Mutating a nanobody against a TfoX N-terminal domain protein

The starting design is a 120-residue nanobody (VHH) modelled against a TfoX N-terminal domain-containing protein from Yersinia enterocolitica. All structures and outcomes described here are computed, and none has been measured.

Target sequence: MKKVSEHKIMQARCRFDFLGQITVRSQFGGYGLLANNIMFAVVSEGELYLRANDLVENLFRTRGMVNLVYAKRGLPVSLRYYWVDSALWEDDLALRHFAKQSYKGAKSEVLSKKVPGSFEGFTQS

Starting nanobody: QVQLQESGGGSVQAGGSLRLSCVASGSTSNLLRMDWYRQAPGKQRELVAGIDDDGDTFYGDFVKGRFTISRDNAKNTVYLQMDSLKPEDTAVYYCAAIVRLSMFRMKRYWGHGTQVTVSS

Predicted complex (target, then binder):
């Protein structure tokens, strides 16, 4: 685990424990954060990204957030994980709200028996 | 590095219009998004409008169709057309841009701001 990501993960565990039991799982290029065994965020290179779905994505975009895009065989692939910049990170009320919405959206997709591709898509890259 | 330069601010009476411009220069090949934010004294900075590299636009709830964001063909300049201005729109307006530095690293740059004053 890179030192800068380890520090961010330690901070995130404390800040998001209101969601439930926080666990960490190594993933391609980063670390998944799970609340109650549901992945709601990732940390990579010291940066935090919140998981989105159709329900919360417009909220994130309207807050000025951008999603991850990576190259797969030379083509861009968008991931539904949205960057938490320093301004949002320092805004405890907004961050708590957005993390809760991210978790709720992820939980809703699991309960609908649709497995969101974000967990598997992140590992495939 | 990215530098952002706003222009077009000024004073106008309620019901008037202004057009803000923001030019991005420097390492702009990986611009992901350009936005307009505003901040009035004693208030938190809030998103006014944004446009991403696909051309999708986003607006704060208070805009209610009064403002329009657009971008030039080179994608280095964004404009904010502000119509039907209200005294509540009085604020410093900031341009912001998000650039991808690497697969998992991004950075937001800010302009210096331009004052918009709407008198009743």
């Amino acid at each position: 685990m890179k030192k800068v990501s380890e520090h961010k993960i330690m901070q995130a565990r404390c800040r998001f424990d209101f969601l439930g039991q926080i666990t960490v799982r190594s993933q391609f290029g980063g670390y998944g954060l799970l609340a109650n065994n549901i992945m709601f965020a990732v940390v990579s290179e010291g940066e935090l990204y919140l998981r989105a779905n159709d329900l919360v994505e417009n909220l994130f975009r309207t807050r000025g957030m951008v999603n991850l895009v990576y190259a797969k065989r030379g083509l861009p692939v968008s991931l539904r994980y949205y960057w938490v910049d320093s301004a949002l990170w320092e805004d405890d009320l907004a961050l708590r709200h957005f993390a809760k919405q991210s978790y709720k959206g992820a939980k809703s997709e699991v309960l609908s028996k649709k497995v969101p591709g974000s967990f598997e898509g992140f590992t495939q890259s | 590095q990215v530098q952002l330069q706003e222009s077009g601010g000024g004073s106008v009476q309620a019901g008037g219009s202004l057009r803000l411009s923001c030019v991005a220069s420097g390492s702009t090949s990986n611009l992901l998004r350009m936005d307009w934010y505003r901040q009035a004294p004693g208030k938190q900075r809030e998103l006014v409008a944004g446009i991403d590299d696909d051309g999708d636009t986003f607006y704060g709830d208070f805009v209610k169709g009064r403002f329009t964001i657009s971008r030039d063909n080179a994608k280095n300049t964004v404009y904010l057309q502000m119509d039907s201005l209200k005294p509540e729109d009085t604020a410093v307006y900031y341009c912001a841009a998000i650039v991808r530095l690497s697969m998992f690293r991004m950075k937001r740059y800010w302009g210096h701001g331009t004052q918009v004053t709407v008198s009743s």

Residues are numbered sequentially along each chain, without an antibody numbering scheme. The nanobody's CDR3 lies across a partly hydrophobic surface that includes target V66, L68 and W83, with acidic side chains at its edges. CDR2 meets a helix at target R61, and framework residue L47 touches target T62. From CDR1, R33 reaches the target loop that follows this helix. Each candidate is made from, and compared with, the best design so far, called the baseline. Mutations always refer to the nanobody.

1. The first candidate is F58L/F104L. In CDR2, F58 rests against target R61. In CDR3, F104 nestles among target G29, S44, E45, L68 and F122, and its backbone hydrogen-bonds to target Y49. The candidate scores far below the baseline. No reliable binding mode emerges. Leucine may fill the space of either ring poorly, but the two effects cannot be separated.

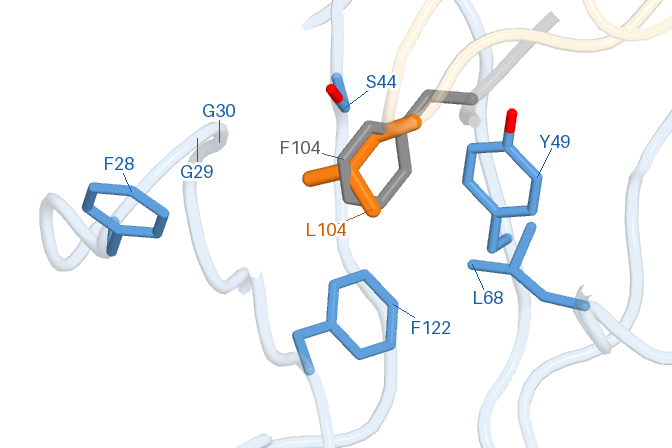
F104L near target G29, S44, Y49, L68 and F122, with the old side chain gray, the new one orange and target residues blue. The close-ups each come from a single predicted structure, whose polar contacts are dashed; the description keeps to bonds found in a majority of the models.

2. F58M changes only the ring that lies against target R61. This too scores far below the baseline, and its position on the target is uncertain. The change at 58 is enough by itself to unsettle the model, perhaps because a long, flexible methionine supports the helix contact poorly.

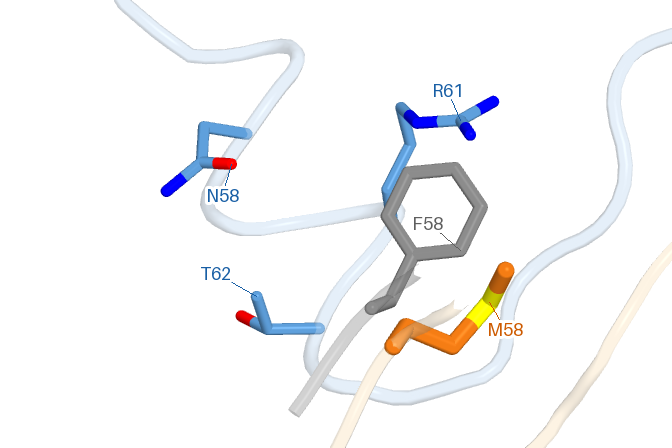
F58M beside target N58, R61 and T62.

3. D54G removes a CDR2 aspartate that has no steady contact with the target. The candidate scores above the baseline and replaces it. Glycine makes no steady contact either, so the interface does not explain the gain. Extra backbone freedom or the loss of a negative charge might help.

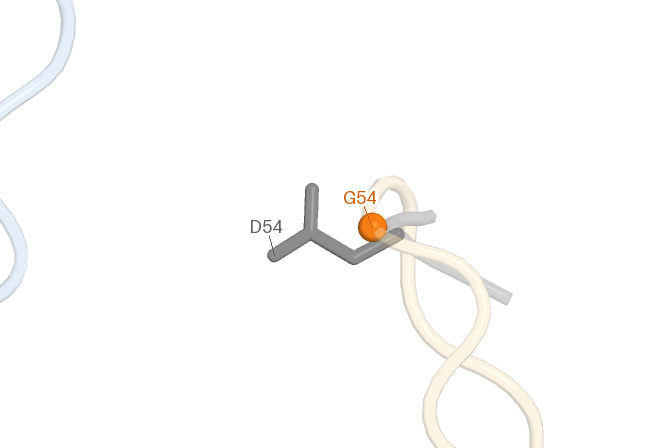
D54G, with no target residue close enough to be drawn.

4. R108W replaces a CDR3 arginine that hydrogen-bonds to the backbone of target G64, lies against target W83 and forms a salt bridge with target D85. The result is far below the baseline, with no dependable pose. Tryptophan could in principle stack with another ring, but it is bulky and cannot supply the salt bridge.

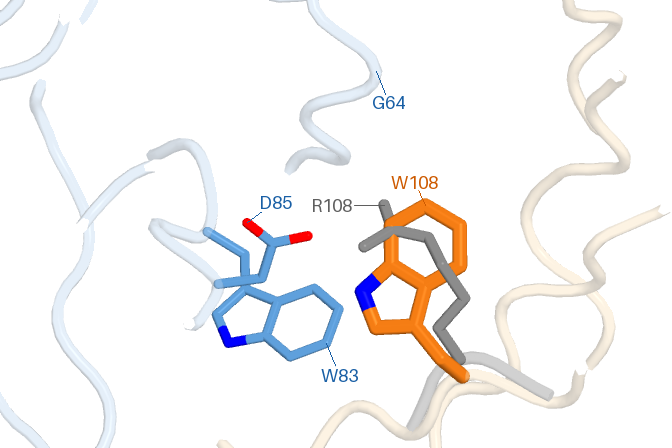
R108W laid onto the earlier design's pose, with target G64, W83 and D85.

5. F58T/I98V/R108M alters three sites. In the baseline, F58 touches target R61 and T62, I98 in CDR3 touches target V66, and R108 links target G64, W83 and D85. The combination scores far below the baseline. T58 hydrogen-bonds to target R61 and V98 still meets target V66, while M108 keeps only the contact with target W83. Nanobody R105 gains a salt bridge to target E47, but R33 and F104 each lose part of their hold. The missing polar bonds at 108 are a plausible cause, though not an isolated one.

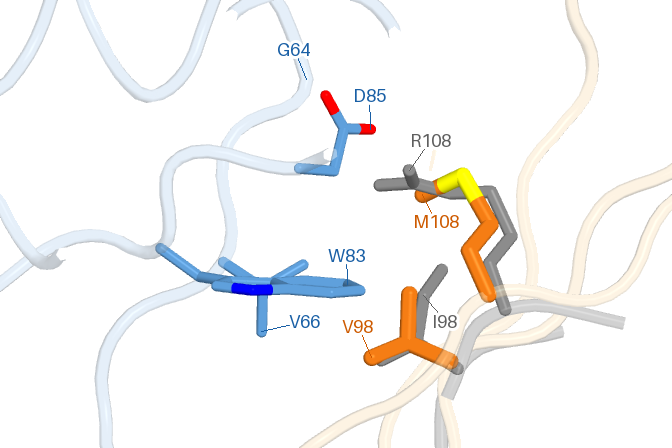
R108M and I98V with target G64, V66, W83 and D85.

6. R108L puts a branched hydrocarbon in place of the arginine that spans target G64, W83 and D85. It scores far below the baseline, and the complex is no longer modelled with confidence. Since both tryptophan and leucine fare badly, a hydrophobic surface alone appears insufficient here.

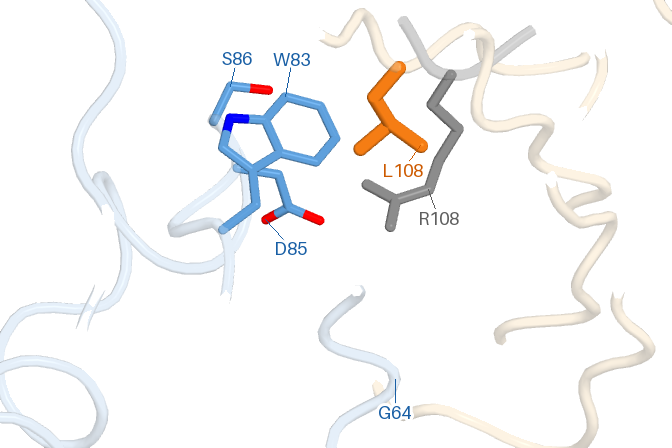
R108L near target G64, W83, D85 and S86.

7. The next candidate is R33Q/M103V/R108P. R33 hydrogen-bonds to the backbone of target R61 and M65 and touches target G64 and V66. M103 in CDR3 only grazes target L68, and R108 makes its usual bonds. The score falls far below the baseline, without a credible pose. Both arginines lose their charge, and proline also constrains the backbone. The loss of R108 could suffice, so little is learned about the other sites.

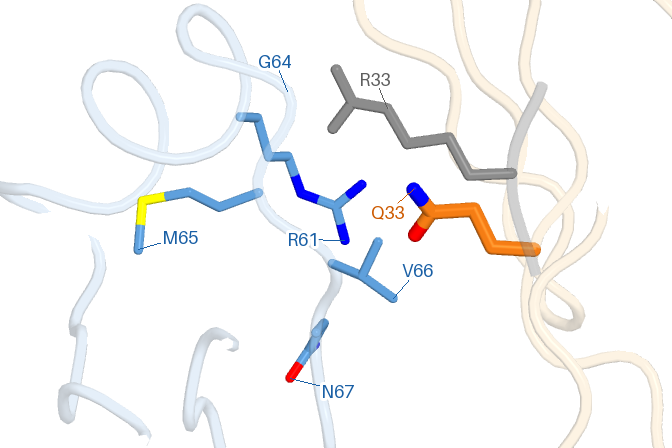
R33Q with target R61, G64, M65, V66 and N67.

8. D53I/I98V/M103L changes a CDR2 aspartate with no steady target contact, the isoleucine against target V66 and the methionine that brushes target L68. Scoring above the baseline, this candidate takes its place. V98 touches both target V66 and W83, and L103 settles against target Y70. I53 makes no steady contact, and nanobody L47 leaves target T62. A better hydrophobic fit along CDR3 is a reasonable inference, although no single mutation can take the credit.

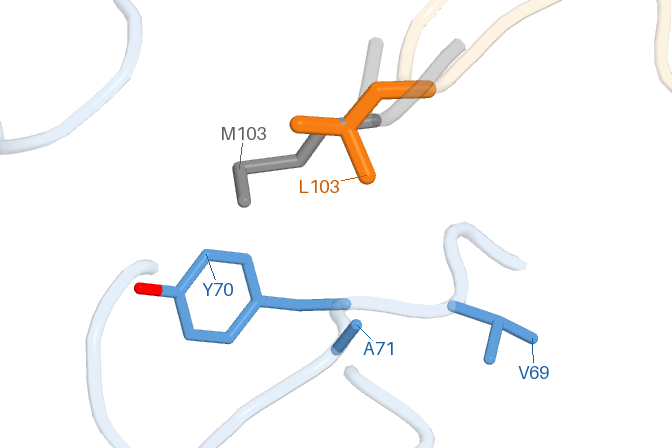
M103L beside target V69, Y70 and A71.

9. R100Y replaces a CDR3 arginine that hydrogen-bonds to the backbone of target V69. The candidate scores below the baseline. Y100 keeps the bond and also rests against that valine, and nanobody L47 reaches target G64. Elsewhere, nanobody R33 and D56 lose their bonds to target R61, and L103 leaves target Y70. The ring may shift the nanobody enough to cost more than it adds.

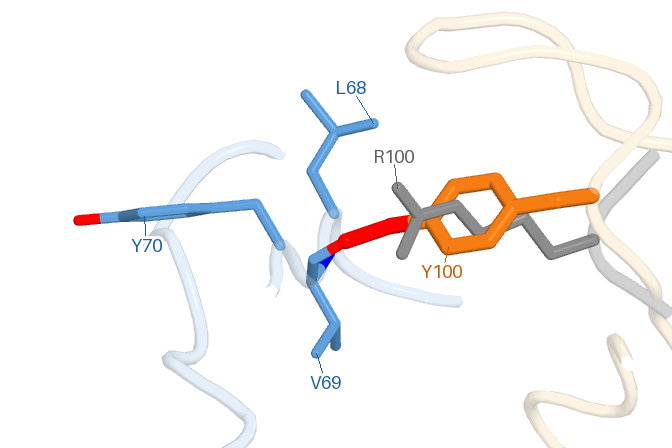
R100Y with target L68, V69 and Y70.

10. D56Y/M106V changes the CDR2 aspartate that forms a salt bridge with target R61 and the CDR3 methionine that covers target V66, L68 and W83. The pair scores far below the baseline. Y56 lies against target R61 and bonds to its backbone, but the charge pairing is gone. Of the methionine's partners, the shorter V106 reaches only target W83. Neighbouring contacts rearrange, with nanobody L103 leaving target Y70 and F104 no longer resting against target E45. Either mutation could account for the decline.

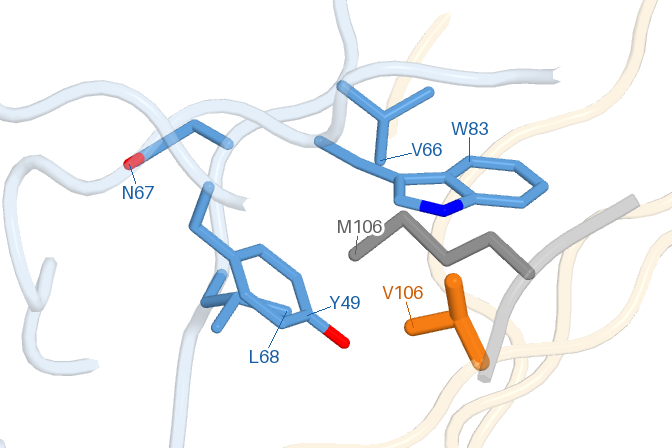
M106V with target Y49, V66, N67, L68 and W83.

11. R33F/D56E changes two partners of target R61: the arginine that bonds to its backbone and that of target M65, and the aspartate that pairs with its charge. The outcome is far below the baseline, and the model finds no convincing placement. Phenylalanine cannot donate side-chain hydrogen bonds, while glutamate keeps the charge at a longer reach. Their separate effects are unknown.

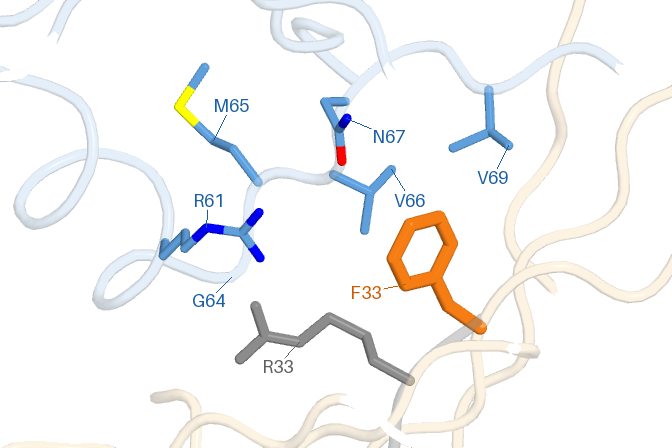
R33F near target R61, G64, M65, V66, N67 and V69.

12. V98E introduces an acid where valine touches target V66 and W83. It scores far below the baseline, with no well-defined complex. Burying a carboxylate against these hydrophobic side chains would strip away its water without providing a partner, which probably explains the result.

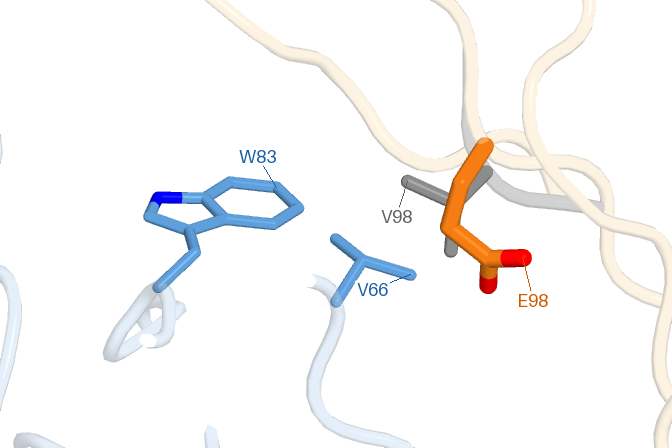
V98E with target V66 and W83.

13. R108K substitutes another basic residue for the arginine that meets target G64, W83 and D85. The candidate scores below the baseline, though the drop is smaller than with tryptophan or leucine. K108 retains the contact with target W83 and the salt bridge to target D85, but loses the backbone bond to target G64. Nanobody S102 also loses a hydrogen bond to target E45, while F58 gains contact with target T62. Charge seems to do part of the job, with arginine's broad guanidinium group needed to bridge both polar partners.

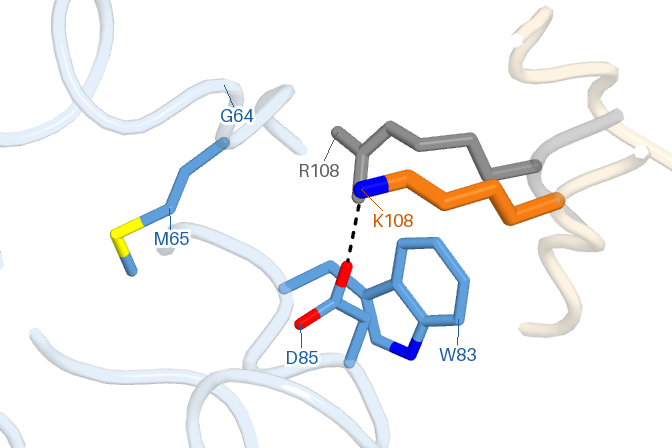
R108K with target G64, M65, W83 and D85.

14. F58V/R100K changes the ring against target R61 and the arginine bonded to the backbone of target V69. This candidate scores above the baseline and is carried forward. K100 preserves the bond, V58 touches target R61 and T62, and nanobody L47 now meets target T62, R63 and G64. R33 gives up its backbone bonds and keeps only its contact with target V66. A compact valine may let the framework approach the helix in a way that methionine does not, but the gain could also come from K100.

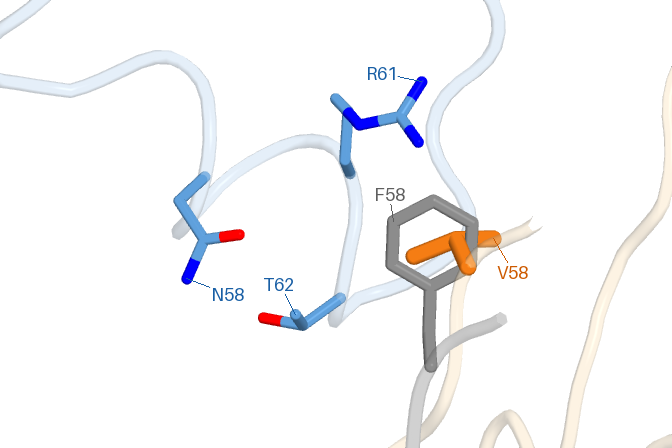
F58V beside target N58, R61 and T62.

15. In R33E/T57S/L103P, the original arginine touches target V66, the CDR2 threonine makes a backbone hydrogen bond to target R61, and the leucine lightly contacts target E45, L68 and Y70. The score is below the baseline. E33 and S57 merely brush their partners, and P103 no longer reaches target Y70. Nanobody V98 regains target W83, while M106 loses a contact with target Y49. Several loosened contacts probably add up, and the charge reversal cannot be judged separately.

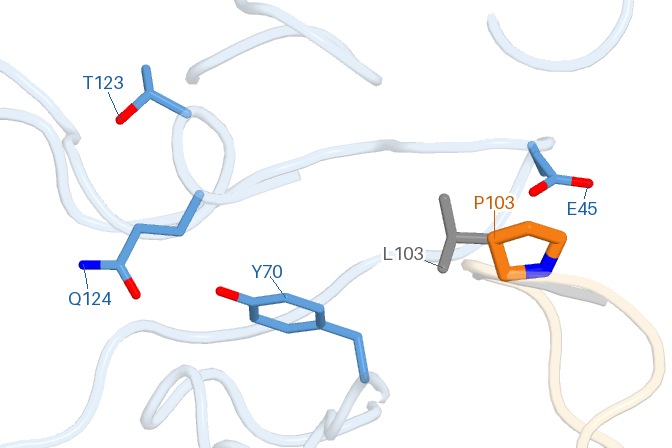
L103P with target E45, Y70, T123 and Q124.

16. F104G/R108I removes the ring enclosed by target G29, S44, E45, L68 and F122, together with the arginine spanning target G64, W83 and D85. The candidate lands far below the baseline and has no trustworthy pose. Glycine would leave the ring's pocket empty, and isoleucine cannot make the arginine's polar bonds. Because mutations at 108 are costly by themselves, the share due to 104 remains uncertain.

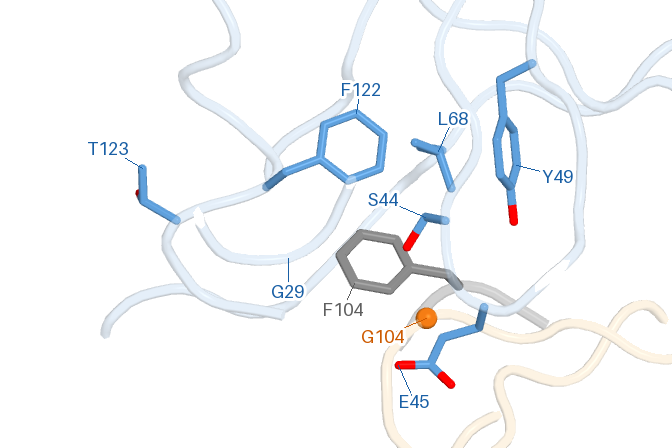
F104G with target G29, S44, E45, Y49, L68, F122 and T123.

17. T57V/S102T changes the threonine whose backbone bonds to target R61 and the CDR3 serine that hydrogen-bonds to target E45. The candidate scores about level with the baseline, which is retained. Both bonds survive, as suits a main-chain interaction at 57 and a conserved hydroxyl at 102. Nanobody L103 gains contact with target Y70, while F104 loses a backbone bond to target E45.

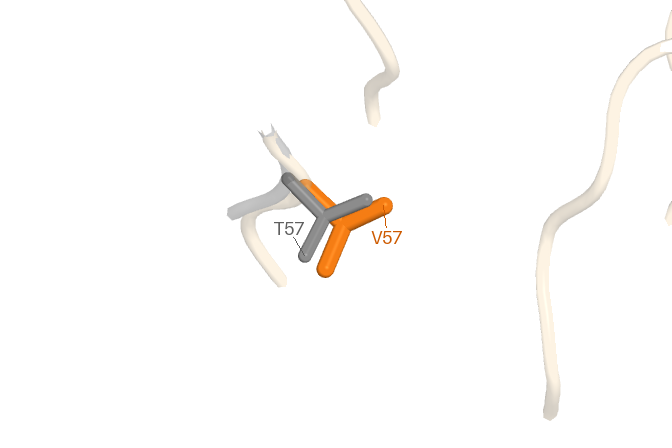
T57V, with no target residue close enough to be drawn.

18. R33M replaces an arginine whose only steady contact in this baseline is with target V66. It scores far below the baseline, and no secure pose is found. The contacts do not explain this, since methionine could plausibly lie against a valine. Arginine may contribute through its charge or through transient bonds, though the glutamate-containing combination suffers less, so charge alone is an incomplete account.

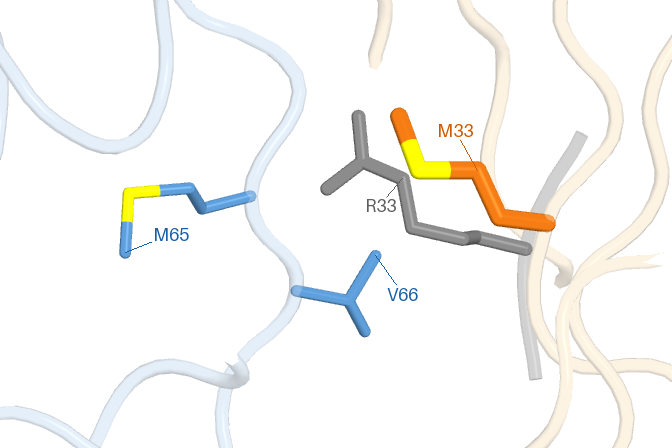
R33M beside target M65 and V66.

The best design is candidate 14, which carries D53I/D54G/F58V/I98V/R100K/M103L. It scores far above the starting nanobody, and its interface is predicted with confidence.

Final nanobody: QVQLQESGGGSVQAGGSLRLSCVASGSTSNLLRMDWYRQAPGKQRELVAGIDIGGDTVYGDFVKGRFTISRDNAKNTVYLQMDSLKPEDTAVYYCAAVVKLSLFRMKRYWGHGTQVTVSS

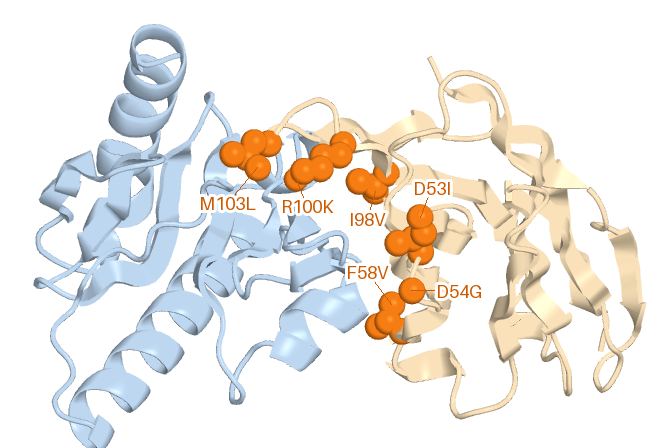
The final complex, with the target pale blue, the nanobody pale orange and side chains that differ from the start as orange spheres.

For this target, the predictions favor a hydrophobic CDR3 core bordered by well-placed polar groups. A small aliphatic residue at nanobody 98 and methionine at 106 cover the patch around target V66 and W83, while F104 fills the pocket by target L68 and F122. The best design keeps F104 and M106, although neither is tested alone. The clearest requirement is arginine at 108, which joins target G64, W83 and D85 and is only partly replaced by lysine. Around this core, nanobody K100 bonds to the backbone of target V69, a hydroxyl at 102 meets target E45, and R105 pairs with target E47.

At the target helix, the favored arrangement has nanobody D56 paired with target R61, the backbone of 57 bonded to the same residue, and V58 and L47 fitting closely around target T62. Arginine is worth keeping at nanobody 33 despite its sparse final contacts, and glycine is preferred to aspartate at 54. The predictions argue against an acid at 98, an uncharged residue at 108, methionine at 33 or 58, and tyrosine at 100.